The target is the Phage-Barnase-EndoU-ColicinE5/D-RelE like nuclease 4 domain-containing protein from Bacillota.

Target sequence, which may be one domain of the protein: MLTKAEKKNIIRQDILDAAIVYSQNLAGRSFLYVYGEEYFELYFPTNRFLHLTGVATYLSGKEFYKNAKNATLTCDQFFFNSEHPYNSARKKLPCLKRAPELTNTMVCVLKDMQTLSITYKLSVTNLEFTLGLVQQTDNNGNAMPNRFIPMTLRVEDSSVNKSGGGEVIDFIFSKDASKAIYDTLTIKDERKEIPESVRMLITKELCESEVSNQE

Starting minibinder sequence: MRTLSFLAKLGSKEGQKEIRKFYRRYWDILKPTGITKLKLFRLVKEAFEEYLETGEDFDKIIKRYL

Computed backbone of the complex, before any changes:
Amino acid sequence: MLTKAEKKNIIRQDILDAAIVYSQNLAGRSFLYVYGEEYFELYFPTNRFLHLTGVATYLSGKEFYKNAKNATLTCDQFFFNSEHPYNSARKKLPCLKRAPELTNTMVCVLKDMQTLSITYKLSVTNLEFTLGLVQQTDNNGNAMPNRFIPMTLRVEDSSVNKSGGGEVIDFIFSKDASKAIYDTLTIKDERKEIPESVRMLITKELCESEVSNQE
Amino acid sequence: MRTLSFLAKLGSKEGQKEIRKFYRRYWDILKPTGITKLKLFRLVKEAFEEYLETGEDFDKIIKRYL
């Protein structure tokens, strides 16, 4: 039986480890997911890291991420409650450390995944864990077409199985978020052609050549 | 739980090419049965993990999951 202090220390270390992975592989990058003739973009803002951990805090999302990344987050700076129980964080954080797998391995997209609380317009899953996505909004509060950010991380197979229809992602491209054009390909279905709607978003080299490895 | 060697193999360019090849092969075979893409992906992913660990023929492995 773990004490409250032991639970806090374990979760703190998991948050620190996850923040390193997030900062090195996700933050500041944009990912283009393609399935059939459709696509969407996934961006990982630093202030959304908090919402993937399953803990509660009085810090802002930016401050929480900064402290986690810099290893200055203390056990007093987060807590558990009925909406953010210890068992939820305990399950989510190992998956959050593996979240880059959703950008560089075979995954599925689910449309309109229904949960008890909300419906996610898009979700991305490797069948072990799932990111529920929400549309990014511009400065006027208007939804940005085909641009998404992570809303939550779910460690749950039953909602995925109940969705009834998912699509295997055919291609994943990435770029530095500051760039306009995708220059890196991490996932390619060799039997599929890149759809016309996507060709304007990627470099000419990617349209005709072999995959560039990410570094 | 999983080793760094396994994760590196799965995440490699060759590993991703292999899992997609196996997925496509069994989609062609099993599509008429009404299997969903999600169910097939689960079966292939589980078989692929054993395939990478054991080196046994994938077709023999996946038959045990069917």

All the structures and binding effects described here come from computation, and none has been measured.

Problem: Predict how the binder swap I19→M affects complex formation with the target.

Solution: Complex formation is predicted to be favoured over the starting design, so this variant becomes the current lead. In binder helix 2, both isoleucine and methionine rest against target M106, while nearby binder Q16 loses its contact with target I187. The flexible, unbranched methionine may fit M106 more comfortably, though the contacts alone do not explain the gain.

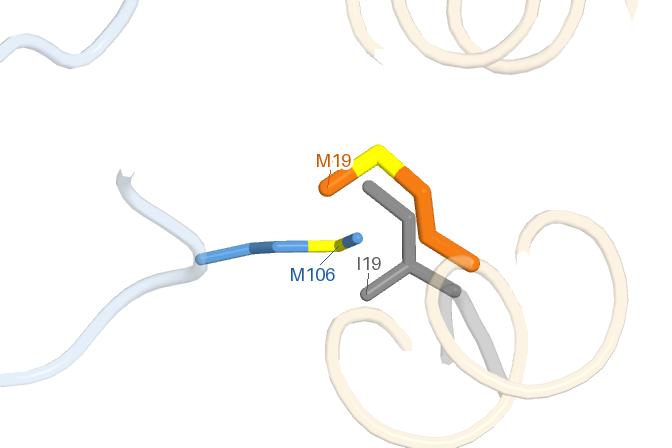
Binder swap I19→M beside target M106, with the old side chain in gray, the new one in orange and the target in blue. Only one of the repeated predictions is pictured each time, with dashes for its possible hydrogen bonds; a bond that most other predictions lack is treated as absent in the text.

Problem: Is it correct to say that the Q16→L variant outperforms the current lead in predicted binding?

Solution: No; it is predicted to do far worse, and Q16 stays. This helix 2 glutamine lies against target T105 and hydrogen-bonds to the backbone of target M106. The leucine variant cannot be placed reliably on the target, so its contacts are unknown. A leucine side chain cannot form hydrogen bonds, which suggests that the link to the target backbone helps hold the binder in position.

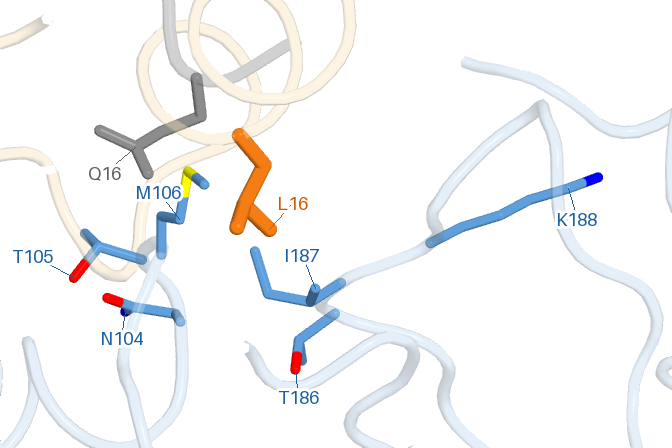
Q16→L, with the variant laid onto the earlier design's pose, near target T105, M106 and I187.

Problem: Up, down, or flat: predicted binding after F41→T?

Solution: Down, so the swap is dropped. From binder helix 3, the phenylalanine ring spreads over target M106, V107, C108 and L127. Threonine reaches only C108 and L127, and is probably too small and polar to cover this greasy patch. New contacts of binder K17 with target E190 and binder L38 with target G166 do not make up the difference.

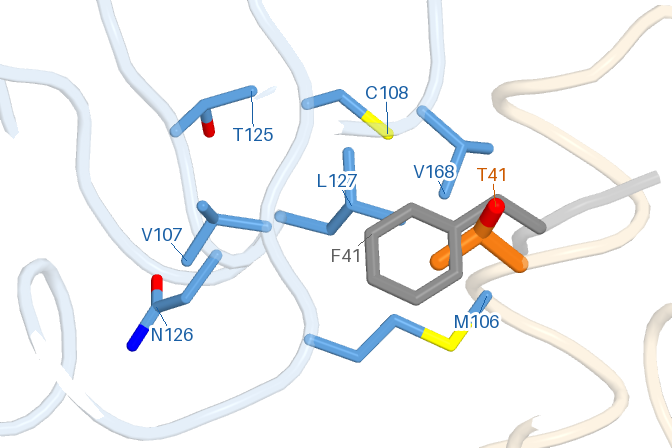
F41→T among target M106, V107, C108 and L127.

Problem: Could you say whether F41→L tends to improve or spoil modelled binding to the target?

Solution: It tends to spoil modelled binding, and F41 stays. Leucine keeps target M106 and L127 but gives up V107 and C108. Binder R42 and K45 gain hydrogen bonds to the backbones of target L127 and N126, respectively, while K45 stops resting against target E128. Hydrophobic character alone appears insufficient at position 41, where the breadth of the ring may matter.

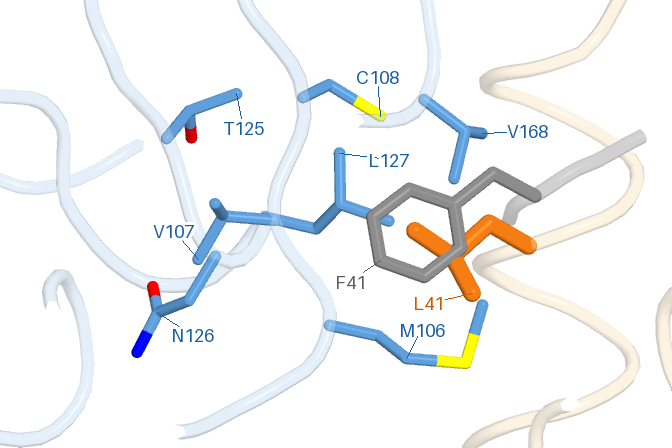
F41→L with target M106, V107, C108, N126 and L127.

Problem: Answer with up, down, or flat: how is R24→N expected to affect binding?

Solution: Up, and N24 joins M19 in the current lead. The helix 2 arginine forms a salt bridge with target D189 but also lies against target R191, another positive residue. Asparagine hydrogen-bonds to D189 and still touches R191. A likely reading is that the neutral amide keeps a polar link to the aspartate while relieving repulsion from the target's arginine.

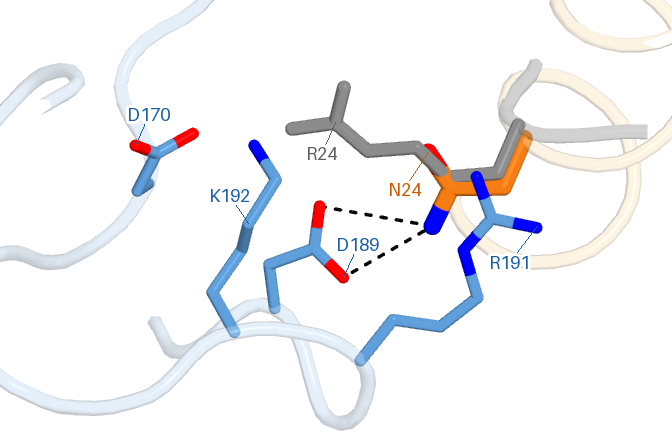
R24→N near target D170, D189, R191 and K192.

Problem: Predict the effect of T36→S on complex formation.

Solution: Complex formation is predicted to be about the same, and T36 is retained. This binder loop threonine has no consistent partner on the target, and serine only grazes target G164. Removing a methyl group while keeping the hydroxyl seems to matter little at the edge of the interface.

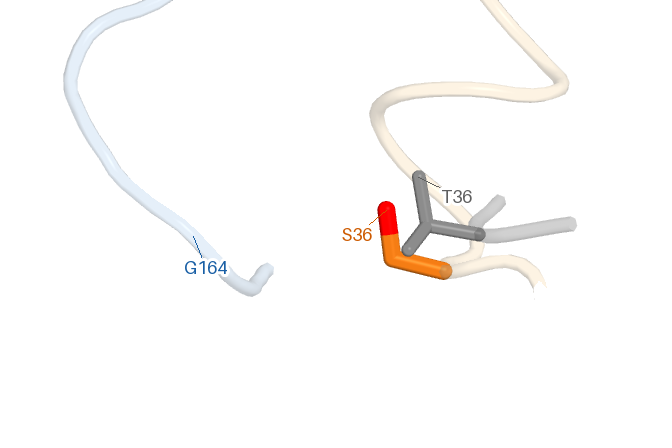
T36→S near target G164.

Problem: Is it correct to expect the G11→D variant to bind better than the current lead?

Solution: No; predicted performance is on par, and G11 stays. The helix 1 glycine just brushes target T105, whereas aspartate meets both T105 and target E101, bringing negative charges together. Elsewhere, binder R2 gains a salt bridge with target E128 but approaches the positive target R98, and binder K45 trades its close fit against E128 for a hydrogen bond to the backbone of target N126. These gains and costs may cancel, or each may be small.

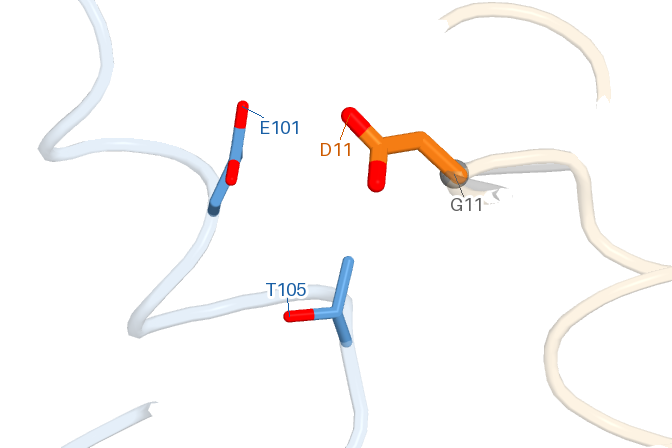
G11→D beside target E101 and T105.

Problem: Up, down, or flat: computed binding after R2→K?

Solution: Flat, so the current lead is unchanged. Neither residue holds a lasting contact with the target from this binder loop, and the positive charge is conserved. Binder L38 loses touch with target V160, and binder K45 again eases off target E128 and bonds to the backbone of target N126, with no evident net effect.

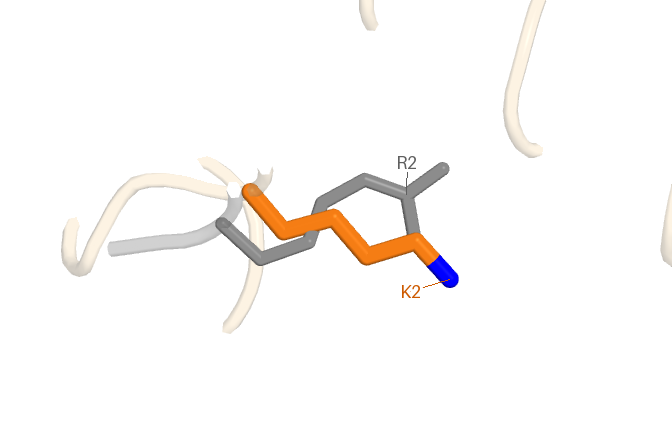
R2→K, with no target residue near enough to be drawn.

Problem: Would you expect R20→I to improve or spoil binding to the target?

Solution: It is predicted to do neither, and R20 is kept. In helix 2, arginine lies against target M106 and D189, forms a salt bridge with D189 and hydrogen-bonds to the backbone of target I169. Isoleucine still touches M106 and D189 but loses the polar links. Meanwhile binder Q16 regains target I187, and binder K45 repeats its shift from target E128 toward N126. The surface that position 20 covers may count for more than its charge, or the other changes may compensate.

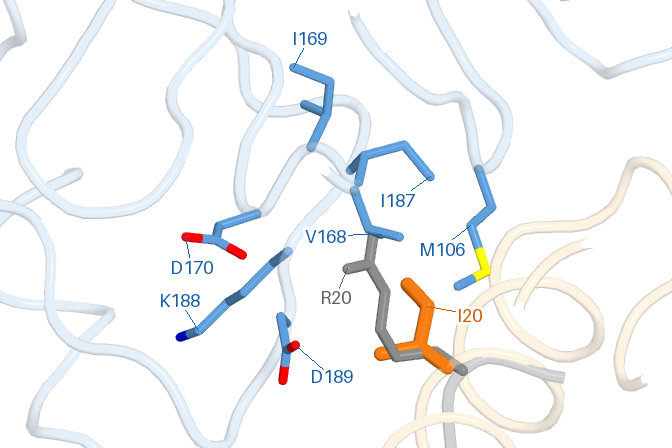
R20→I among target M106, I169, I187 and D189.

Problem: Answer with up, down, or flat: how does G11→K affect predicted binding?

Solution: Flat, and the swap is not carried forward. Where glycine only skims target T105, lysine reaches from helix 1 to target E101 and forms a salt bridge. Since aspartate also makes little difference, charge at this position seems unimportant, perhaps because water competes well for the charged groups.

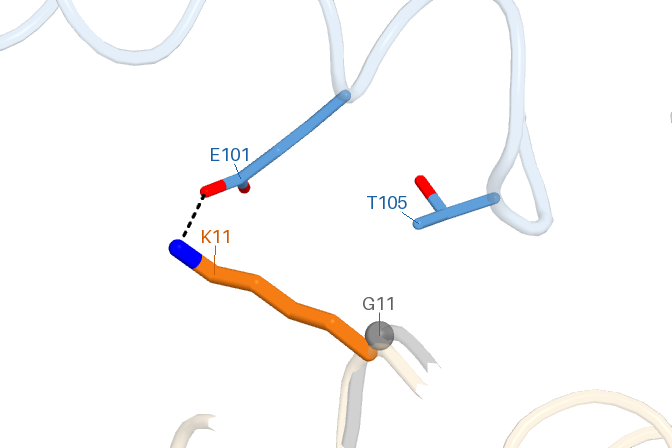
G11→K beside target E101 and T105.

Problem: Predict what E49→R does to complex formation with the target.

Solution: It is predicted to leave complex formation essentially unaffected, so E49 stays. The helix 3 glutamate sits near the similarly charged target E128, and arginine turns that pairing into a salt bridge. Binder K45 loosens against E128 and picks up the backbone of target N126. Because K45 already pairs with E128, another positive partner may have little to add.

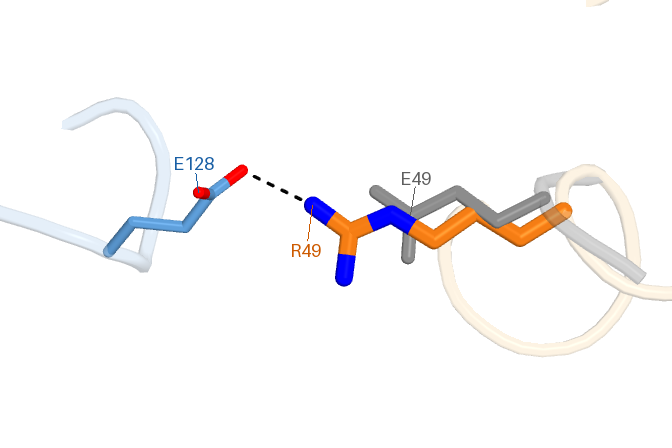
E49→R beside target E128.

Problem: Is it correct to say that the K31→E variant beats the current lead in modelled binding?

Solution: No; the two are predicted to be about level, and K31 remains. Neither side chain at this helix 2 position engages the target consistently, which probably explains why reversing the charge is tolerated. Binder K45 gains its hydrogen bond to the backbone of target N126 without apparent benefit.

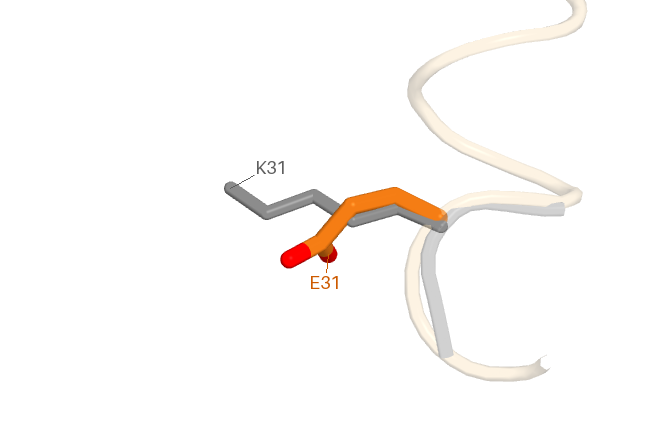
K31→E, with no target residue within drawing range.

Problem: Up, down, or flat: expected binding after K17→R?

Solution: Flat, and the current lead keeps K17. Lysine and arginine both extend from helix 2 to lie along target E190 and form a salt bridge with it, so either positive residue appears to serve. Binder K45 also loses its close fit against target E128.

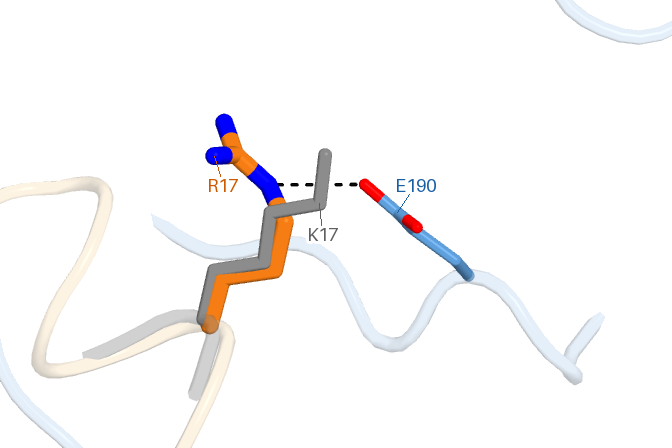
K17→R beside target E190.

Problem: Please say whether F41→I is predicted to improve or spoil binding.

Solution: It is predicted to spoil binding severely, and the swap is discarded. Isoleucine keeps the ring's contacts with target M106, C108 and L127 and adds target V168, but misses V107. Binder K45 also loses both its close contact and its salt bridge with target E128, which may contribute to the larger drop. Threonine, leucine and isoleucine all lack the ring and all lose V107, suggesting that this patch prefers a broad, flat side chain.

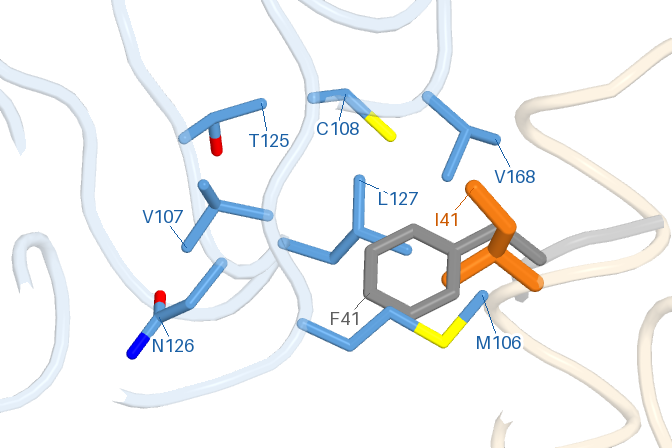
F41→I among target M106, V107, C108, L127 and V168.

Problem: Answer with up, down, or flat: what does K37→E do to computed binding?

Solution: Flat, so K37 is retained. The helix 3 lysine forms a salt bridge with target E167. Glutamate lies against E167 despite their shared charge, and hydrogen-bonds to the backbone of target V168. That bond may offset the repulsion, or the original salt bridge may be worth little.

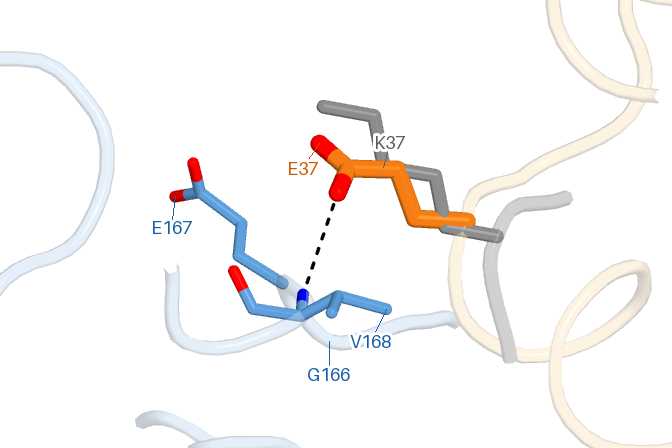
K37→E near target G166, E167 and V168.

Problem: Predict the outcome of L7→I for complex formation.

Solution: Little or no change is predicted, and L7 stays. The helix 1 leucine makes only glancing contact with target R98, and isoleucine has no persistent contact at all. There seems to be little here for the swap to disturb.

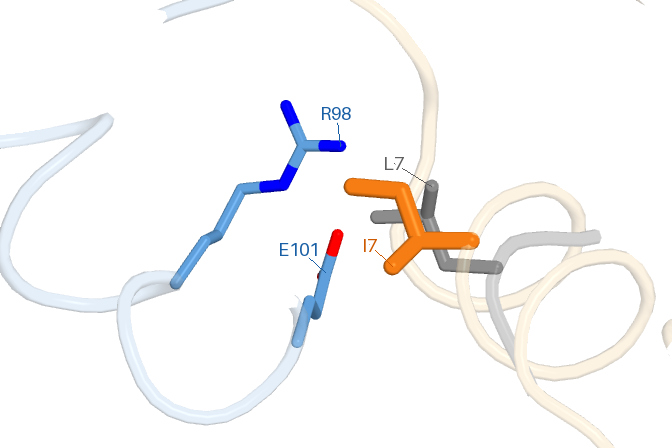
L7→I near target R98 and E101.

Problem: Is it correct to say that the G15→N variant outperforms the current lead in predicted binding?

Solution: Yes; it is predicted to bind better and becomes the current lead. Neither glycine nor asparagine at this helix 2 position keeps up a contact with the target. Elsewhere, binder L7 settles against target R98, and binder K45 exchanges its close fit with target E128 for the hydrogen bond to the backbone of target N126. That K45 shift also occurs in trials with no gain, so it is an unlikely cause. Asparagine is less flexible than glycine and might help position helix 1, but the contacts leave the reason open.

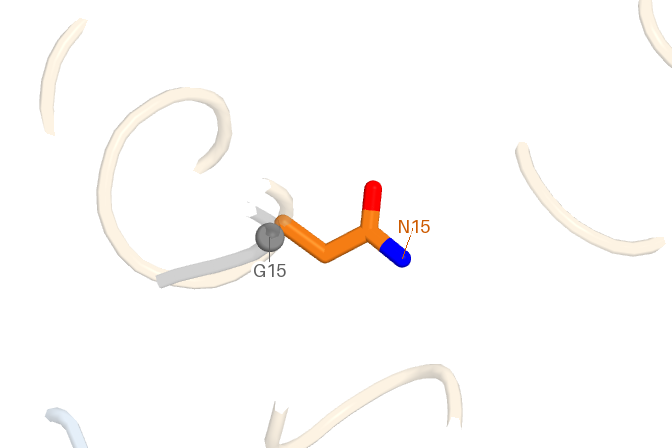
G15→N, with no target residue close enough to be shown.

The best design overall carries G15→N/I19→M/R24→N. It has a confidently modelled interface and is predicted to bind far better than the starting design.

Final sequence: MRTLSFLAKLGSKENQKEMRKFYNRYWDILKPTGITKLKLFRLVKEAFEEYLETGEDFDKIIKRYL

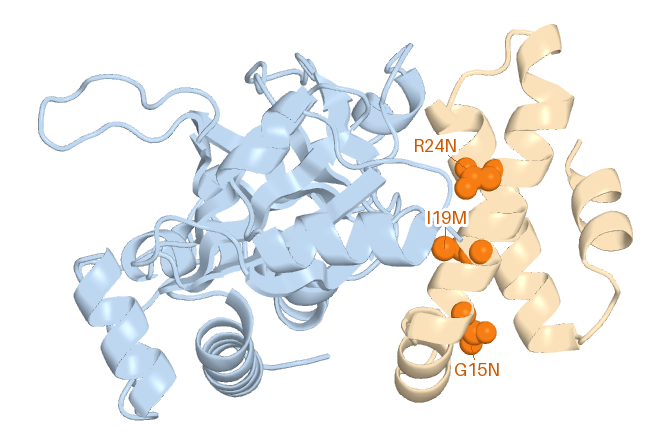
The whole final complex, with the target in pale blue, the binder in pale orange and the side chains that differ from the start as orange spheres.

The predictions favour a binder whose helices 2 and 3 cover the hydrophobic surface around target M106, V107, C108 and L127. Binder position 41 does best with phenylalanine among the residues tried, and position 16 with glutamine, which can hydrogen-bond to the target backbone. Methionine is preferred to isoleucine at position 19, against target M106. At position 24, neutral, polar asparagine suits the mixed charges of target D189 and R191 better than arginine. Asparagine at position 15 also helps, apparently indirectly.

Binder Y23 and L38 extend the hydrophobic contact, while binder D28, R42 and K45 make polar links to target R191, N161 and E128, respectively, though no trial tests these positions directly. The predictions argue against replacing binder F41 with smaller, nonaromatic residues or giving up the amide of Q16. They offer little reward for adding salt bridges at binder positions 11 and 49, and little penalty for the swaps that remove them at 20 and 37. Above all, they favour keeping the ring on the hydrophobic patch and the glutamine bonded to the target backbone beside it.